# Mutating a minibinder against a fungal DUF7907 protein

The target is a DUF7907 domain-containing protein from leotiomyceta: MRFSLIGASLFGLLAGLTSSAMAQFTNQSAPFYLVVISQNHTINGSALVACHEGAAIEGLCVGGSIATSSPGGIKGVSQYNFNGSSNPYIQNATLGETGLLTYVLRGGNFNESEAMGFATNPASNVALPLFYPGEDNYQLIAFDSHNRLNIQAYVDDRIVPAYSGIENKAYYRWYVCSTYYTGYNYETLAWVYGDHKPQNPTCQKVEVKRVFVN

The starting binder has 66 residues: MKKLEIQVKARDEDSGEIYDFLFYAVFDTDTGRLVFLQQLPPNFPKDPKFIRDLKAAARELYRASQ

In silico complex, binder last:
């Protein structure tokens, strides 16, 4: 199958568009916890909790525990979903399915499913995973055959020149860092772009594992 | 790092159908290098020429945005 590029533009230059990319990702998984894997025993085994960082905005904070299972979930430990594609034309990707990581924000009389996206900073290679309200600003993710969280991408910056990579690869550039957002400090999951040291000296390398709720 | 959200139109050369999709490219603001191009959705076929054209378009949009 061959595709030709016939147009490309920055999103948002076509004001008034209502089409949502999230409409493609409606195959919701069973709920799961996200658990940190680290050589640092202080954080190893900690669950990532959706922590309030703004108006309907949540980060992924270290500090939950799933040591004692409970039917229907553990109080105070956030549950997430993977939303896969609902398009009938779908071919399974060789590296596994990519989709949305979602969190349901529960209000007094409403629920809002929020997809994870990255907040970026032009002065840093550290991105903050945040759950936002709405149907835009998301980051596609995947889980490998060992339930490890990853991001698939076409750029392999480990080769010179980096643009020569035309196959997508899975990357596991997750860190736990002391992070700052809108006036407060948190200990959160972070993503580091590129194959360089994090531009935040508090960052420590981790892996993230999906553990389904029993 | 500078993230560009790029809306793309693509034609399937076999069927003539036109697809619209959104993807992300990330640039190192110190060097201007493309360091991340998000994998296309699972429902979108992969084509090496198309991927090279996407990278070129992302670089052009980045230069124009500076």
């Amino acid at each position: 199958m061959r595709f030709s590029l016939i147009g490309a533009s920055l999103f948002g230059l076509l004001a008034g568009l209502t089409s949502s990319a999230m409409a493609q990702f409606t195959n919701q998984s069973a709920p799961f916890y996200l658990v940190v894997i680290s050589q640092n025993h202080t954080i190893n085994g900690s669950a990532l909790v959706a922590c309030h960082e703004g108006a309907a905005i949540e980060g992924l904070c270290v500090g939950g525990s799933i040591a004692t299972s409970s039917p229907g979930g553990i109080k105070g430990v956030s549950q997430y979903n993977f939303n896969g594609s609902s398009n009938p034309y779908i071919q399974n990707a060789t590296l596994g399915e990519t989709g949305l990581l979602t969190y349901v924000l529960r209000g007094g009389n409403f629920n809002e499913s929020e997809a994870m996206g990255f907040a970026t900073n032009p002065a840093s290679n550290v991105a903050l995973p945040l759950f936002y309200p709405g149907e835009d600003n998301y980051q596609l993710i995947a889980f490998d055959s060992h339930n490890r969280l990853n991001i698939q991408a076409y750029v392999d910056d480990r080769i010179v020149p980096a643009y020569s990579g035309i196959e997508n690869k899975a990357y596991y550039r997750w860190y736990v860092c002391s992070t700052y957002y809108t006036g407060y400090n948190y200990e959160t999951l972070a993503w580091v772009y590129g194959d360089h040291k994090p531009q935040n000296p508090t960052c420590q390398k981790v892996e993230v594992k999906r553990v389904f709720v029993n | 790092m500078k993230k560009l959200e790029i809306q793309v139109k693509a034609r399937d050369e076999d069927s003539g159908e036109i697809y619209d999709f959104l993807f992300y490219a990330v640039f190192d603001t110190d060097t201007g290098r493309l360091v991340f191009l998000q994998q296309l959705p699972p429902n979108f076929p992969k084509d090496p020429k198309f991927i090279r054209d996407l990278k070129a378009a992302a670089r052009e949009l980045y230069r124009a945005s500076q």

The binder has three strands and a helix. Its first strand pairs with the target's N-terminal strand, F3 to L10, and its third runs beside target I151 to Y154. Its helix lies near target L5 and Y163, and its N-terminus meets the target loop around P122.

All structures and outcomes here are computed: a predicted interface score, rather than an assay, decides each comparison. Each variant is compared with the reference, the best design so far.

## 1. L54V

Binder L54, in the helix, only grazes target L5. With valine there, the design is a better predicted binder and becomes the reference.

V54 makes equally little contact, but binder V8 now packs against target L5, and binder F21 against target F3. The smaller side chain may let its neighbors settle around the target strand.

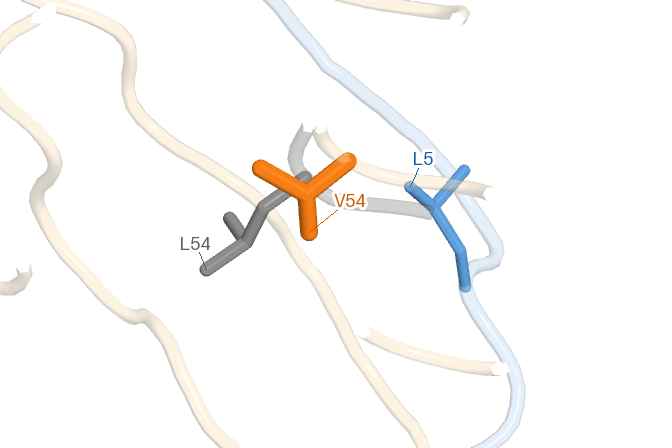
L54V beside target L5, with the old side chain gray, the new one orange and target residues blue. Throughout, dashed lines are the polar contacts of just the one model drawn; a bond that most other predictions lack is treated as absent in the text.

## 2. Q7N and R11Y

Binder Q7 and R11, in the first strand, form backbone hydrogen bonds with target S9 and S4, respectively. Q7 also rests against target F11. The variant is far inferior by the score.

No reliable pose emerges. Asparagine's low strand propensity might disturb the pairing, but its effect cannot be separated from the tyrosine's.

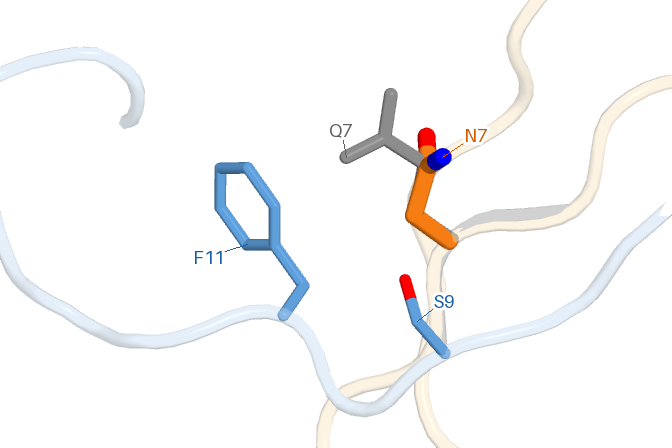
Q7N, overlaid on the reference pose, with target S9 and F11.

## 3. Y24R and K49E

Neither binder Y24, in the second strand, nor K49, in the helix, consistently touches the target in the reference. The variant is predicted to bind much more tightly, and both mutations carry forward.

R24 hydrogen-bonds to the backbone of target Y138, while E49 forms a salt bridge with target R2. Arginine's reach and the charge reversal near a positive target residue could each contribute.

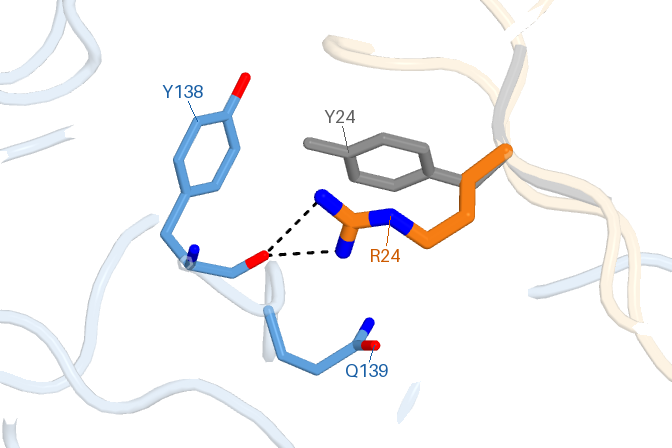
Y24R with target Y138 and Q139.

## 4. A10W, P45Y and V54I

Binder A10, in the first strand, packs against target F3. Loop residue P45 brushes target M1 and F3, and V54 brushes target L5. The modelled interface deteriorates sharply.

W10 reaches target F3 and L5, but Y45 and I54 find no lasting partner, and binder Y19 loses target F3. The added bulk plausibly crowds this region.

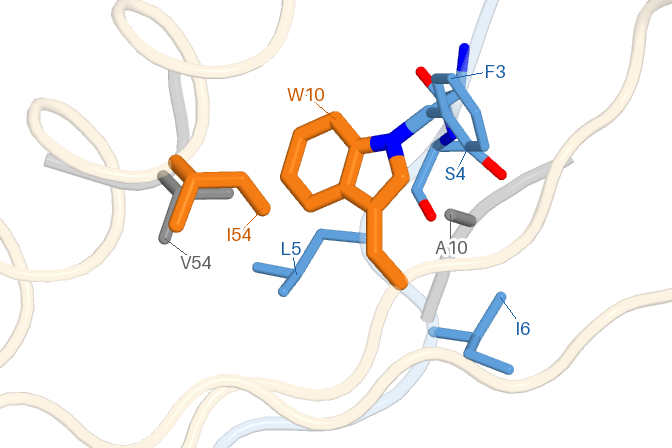
A10W and V54I near target F3 to I6, with the reference overlaid on the new pose.

## 5. M1R, Y19I and F36Q

Binder M1 bonds through its backbone to target N121, P122 and S124, and lies against N125 and Y193. In the sheet, binder Y19 touches target F3, and binder F36 covers target I151, A153 and Y193. This variant underperforms badly in silico.

Its placement is too uncertain to assign contacts. Lost hydrophobic packing is a reasonable explanation, although no mutation is isolated.

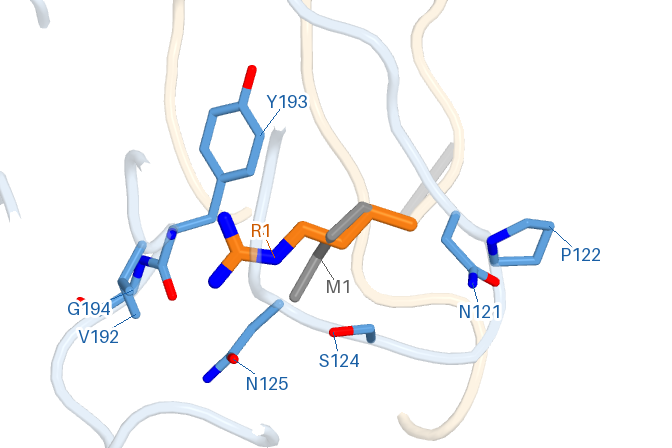
M1R, overlaid on the reference pose, with target N121, P122, S124, N125 and Y193.

## 6. P41M

Binder P41, in the loop before the helix, sits against target F25 and I90. Predicted binding is essentially unchanged, so proline stays.

M41 only skims target Q24, F25 and L140, while binder P42 picks up target F25 and S85. Gains and losses along the loop appear to cancel.

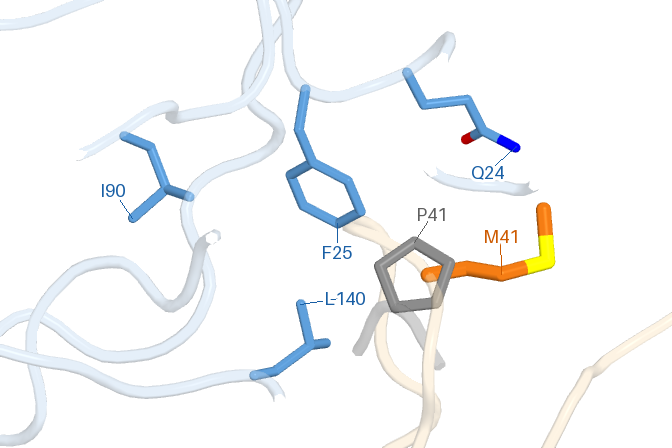
P41M with target Q24, F25, I90 and L140.

## 7. R33K and K46M

Binder R33, in the third strand, touches target R158, and loop residue K46 touches target F3. The variant is about level by the score, and the reference stands.

K33 keeps only a faint contact with R158. M46 still meets F3, suggesting that methionine can replace the nonpolar stem of lysine here.

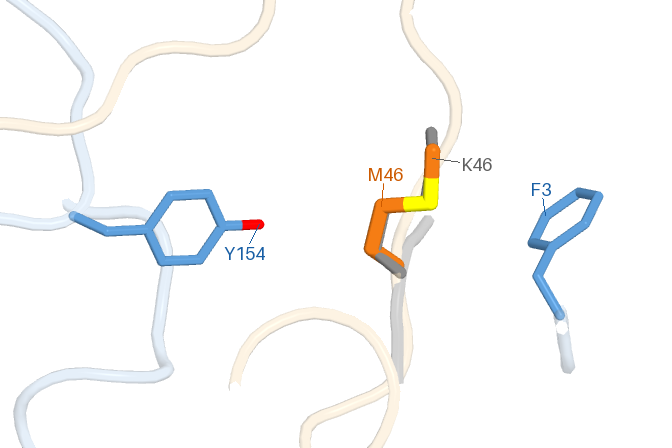
K46M with target F3 and Y154.

## 8. K3Q, D12Y and K55I

In the first strand, binder K3 hydrogen-bonds to target N137 and the F118 backbone, and binder D12 touches target F3. Helix residue K55 bonds to the backbone of target G165. The result is a much poorer predicted binder.

The pose shifts, with Q3 taking over contacts at target P122, N125 and Y193 as binder M1 loses its backbone bonds. Y12 lies along target M1 to F3, and I55 meets target Y163. Removing the lysines' hydrogen bonds may contribute to the decline.

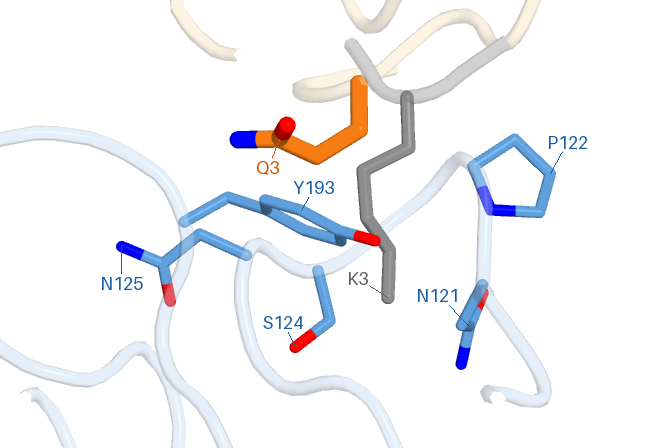
K3Q near target P122, N125 and Y193, with the reference overlaid on the new pose.

## 9. M1L, I6E and P41F

Binder M1 holds the target loop around P122, first-strand I6 lightly touches target S9 to F11, and P41 contacts target F25 and I90. The variant is predicted to bind more weakly.

L1 keeps backbone bonds to target N121 and P122 but not S124, and F41 retains only I90. E6 places a charge against hydrophobic target L10, a likely cost, though any of the three could matter.

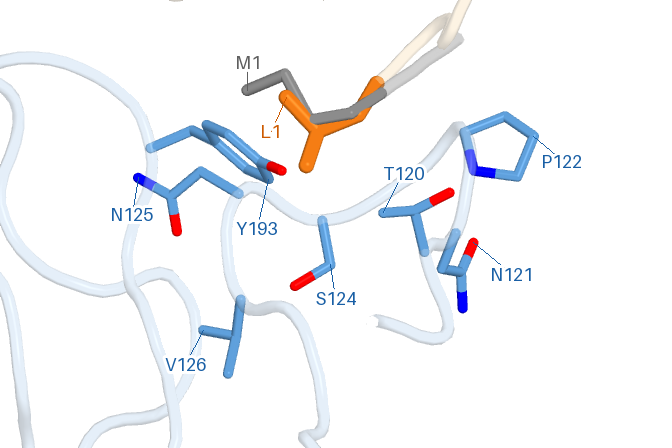
M1L with target T120, N121, P122, S124, N125 and Y193.

## 10. I51L

Binder I51, in the helix, packs against target Y154 and I166. Changing it to leucine makes the design far inferior by the score.

L51 keeps Y154 but loses I166, and some packing elsewhere disappears. Since the two side chains are isomers, the position of the branch probably matters: equal size does not ensure equal fit.

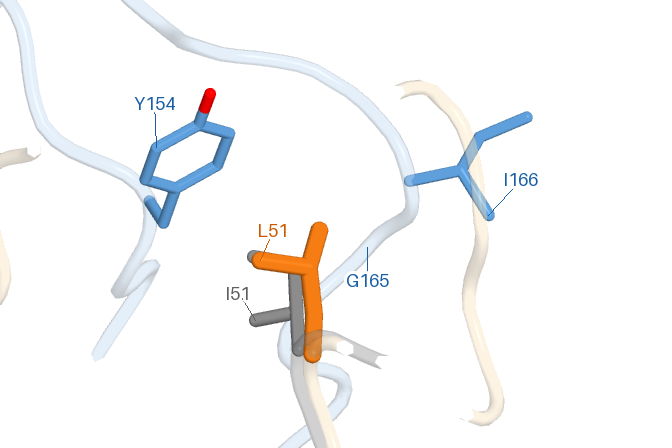
I51L with target Y154, G165 and I166.

## 11. F44I, K46P and R59V

Binder loop residues F44 and K46 both touch target F3, and F44 also reaches target M1. In the helix, R59 forms a salt bridge with target D157. The modelled interface improves, and all three mutations enter the reference.

I44 retains F3, P46 meets target Y89, and binder N43 gains a bond to the backbone of target N87. V59 has no stable contact. Proline may stiffen the loop in a useful shape that offsets the lost salt bridge, but the gain belongs to the combination.

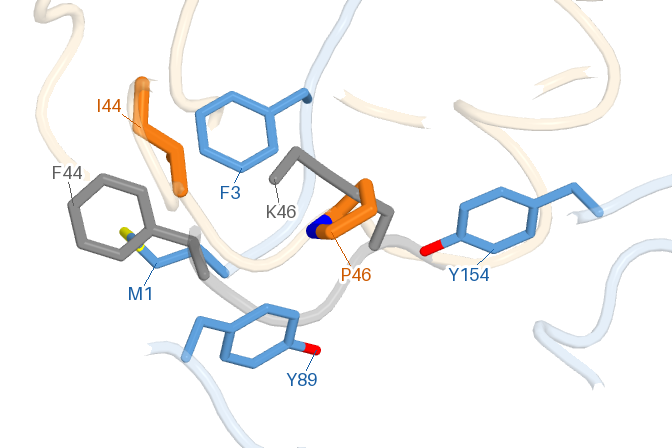
F44I and K46P near target M1, F3, Y89 and Y154, with the earlier binder overlaid on the new pose.

## 12. P45N and D47W

In the same binder loop, P45 rests on target Y89, while D47 touches target R2 and hydrogen-bonds to the F3 backbone. The variant underperforms in silico.

N45 merely grazes target I90 and Q91. W47 keeps R2 and gains a backbone bond with target M1, but the F3 bond is gone, as is binder N43's bond to target N87. The loop seems to fit less well.

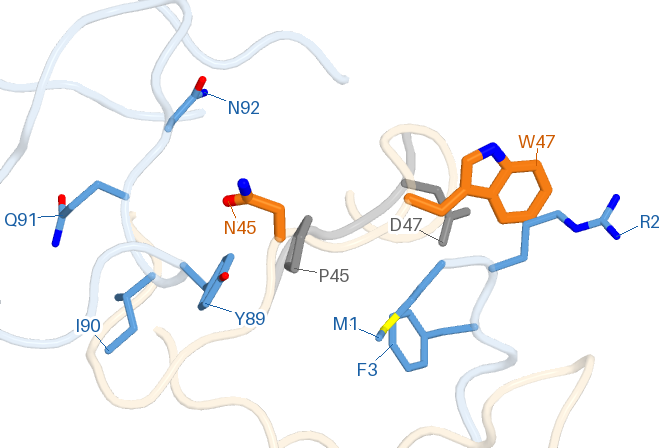
P45N and D47W with target M1 to F3 and Y89 to N92.

## 13. K9G

Binder K9, in the first strand, pairs through its backbone with target I6 and G7. Glycine yields a poorer predicted binder.

Those bonds survive, so local contacts do not explain the result. Glycine's flexibility may loosen the strand, consistent with a rearrangement in which binder K3 replaces M1 at target N121 and P122.

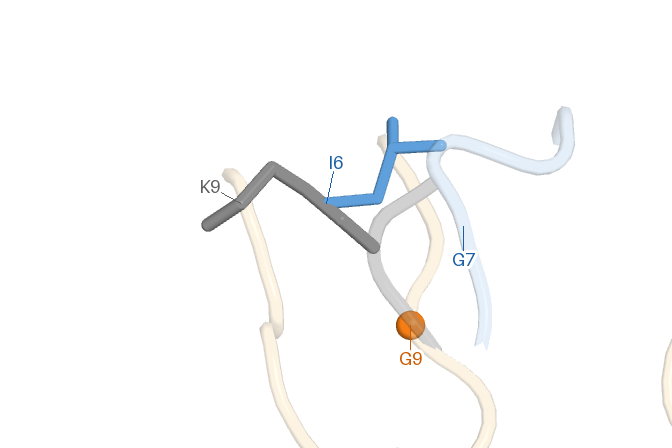
K9G near target I6 and G7, with the reference overlaid on the new pose.

## 14. F36Q and L37M

In the third strand, binder F36 covers target I151, A153 and Y193, while L37 both packs and pairs with target Y154. Predicted binding becomes much weaker.

Q36 retains only Y193, and M37 keeps the backbone bond without the packing. Polar glutamine probably suits this hydrophobic patch poorly. Both variants containing F36Q fare badly, although neither tests it alone.

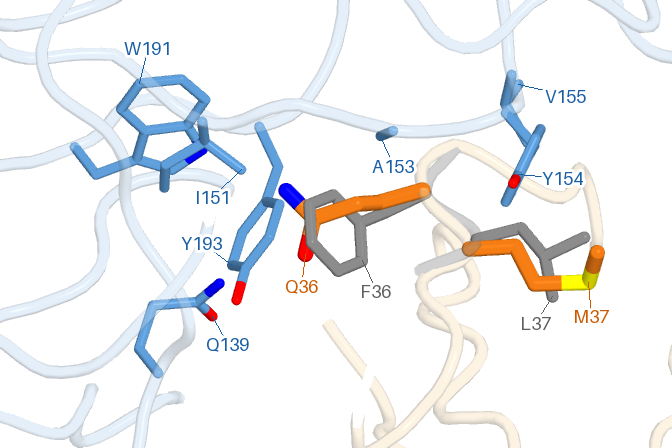
F36Q and L37M with target I151, A153, Y154 and Y193.

## 15. D12E and P46V

Binder D12 ends the first strand against target F3, and loop residue P46 lies on target Y89. The variant is inferior by the score.

E12 touches target M1 instead, and V46 leaves Y89 for a glancing contact with target Y154. The binder's N-terminal bonds also rearrange. Losing either aromatic partner could account for the decline.

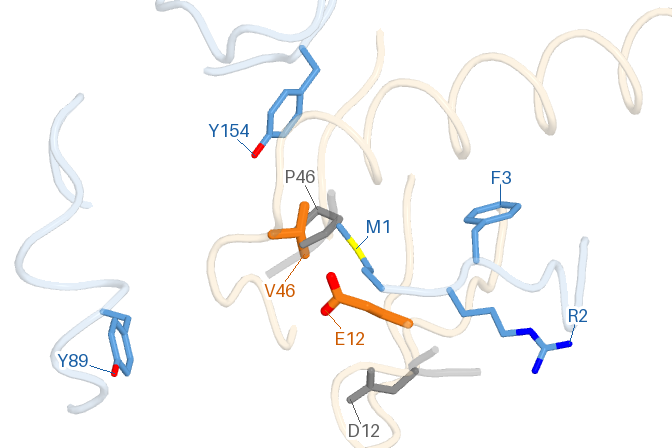
D12E and P46V with target M1, F3, Y89 and Y154.

## 16. Q7Y, L40I and K55Q

Binder Q7 pairs with target S9 and touches F11, and loop residue L40 meets target L140. In this reference, binder K55 hydrogen-bonds to the backbones of target Y154, Y163 and G165. The modelled interface deteriorates greatly.

Y7 keeps its pairing but packs against target G12 and L14, and I40 contacts target Y138 and L140. Q55 loses the lysine's bonds, and binder M1 loses its backbone bonds. Glutamine, shorter and uncharged, probably serves the target's carbonyls less well, though the other mutations may share responsibility.

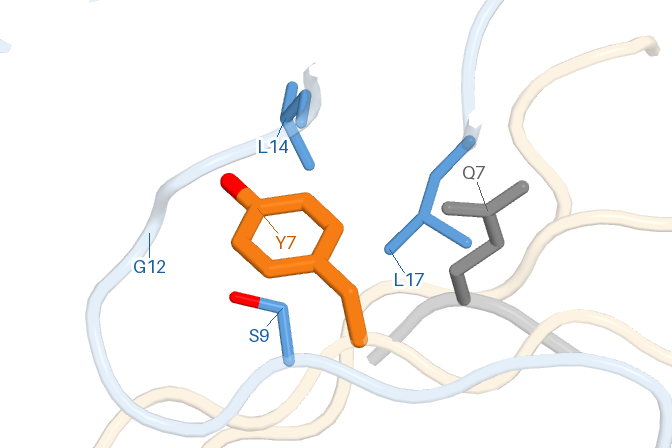
Q7Y near target S9, G12, L14 and L17, with the reference overlaid on the new pose.

## What the target wants from a binder

The best design is variant 11, a far better predicted binder than the start, with a confidently modelled interface. It carries Y24R, F44I, K46P, K49E, L54V and R59V.

Its sequence is: MKKLEIQVKARDEDSGEIYDFLFRAVFDTDTGRLVFLQQLPPNIPPDPEFIRDVKAAAVELYRASQ

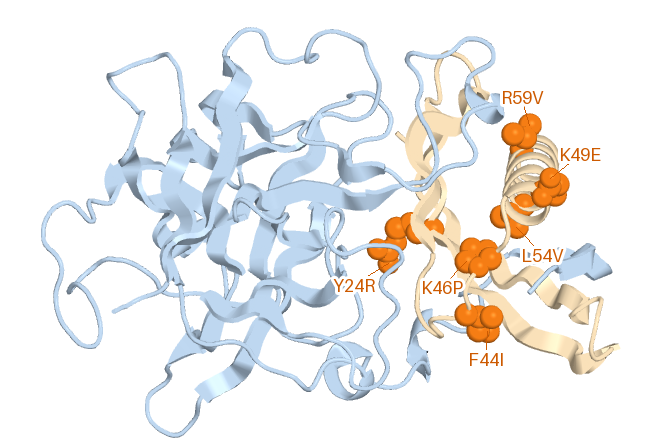
The final complex, with the target pale blue, the binder pale orange and side chains that differ from the start as orange spheres.

The predictions favor a first strand that pairs with the target's N-terminal segment through binder E5, Q7, K9 and R11, with binder M1 holding the target's P122 loop. They also favor closely fitted hydrophobic side chains: binder I51 and L37 against target Y154, and binder F36 over target I151, A153 and Y193. Near target F3 and L5, compact residues such as binder A10 and V54 appear preferable.

Around this core, the better models place binder R24 and K55 within reach of the target backbone, acidic E49 near target R2, and prolines 45 and 46 against target Y89. These preferences come from combined mutations, so they are less certain than those for I51 and V54, and the E49 salt bridge is not evident in the final model.

The predictions argue against glycine at binder position 9 and leucine at 51. More tentatively, they disfavor extra bulk at 10, a charge at 6, a polar residue at 36 and the loss of lysine at 55.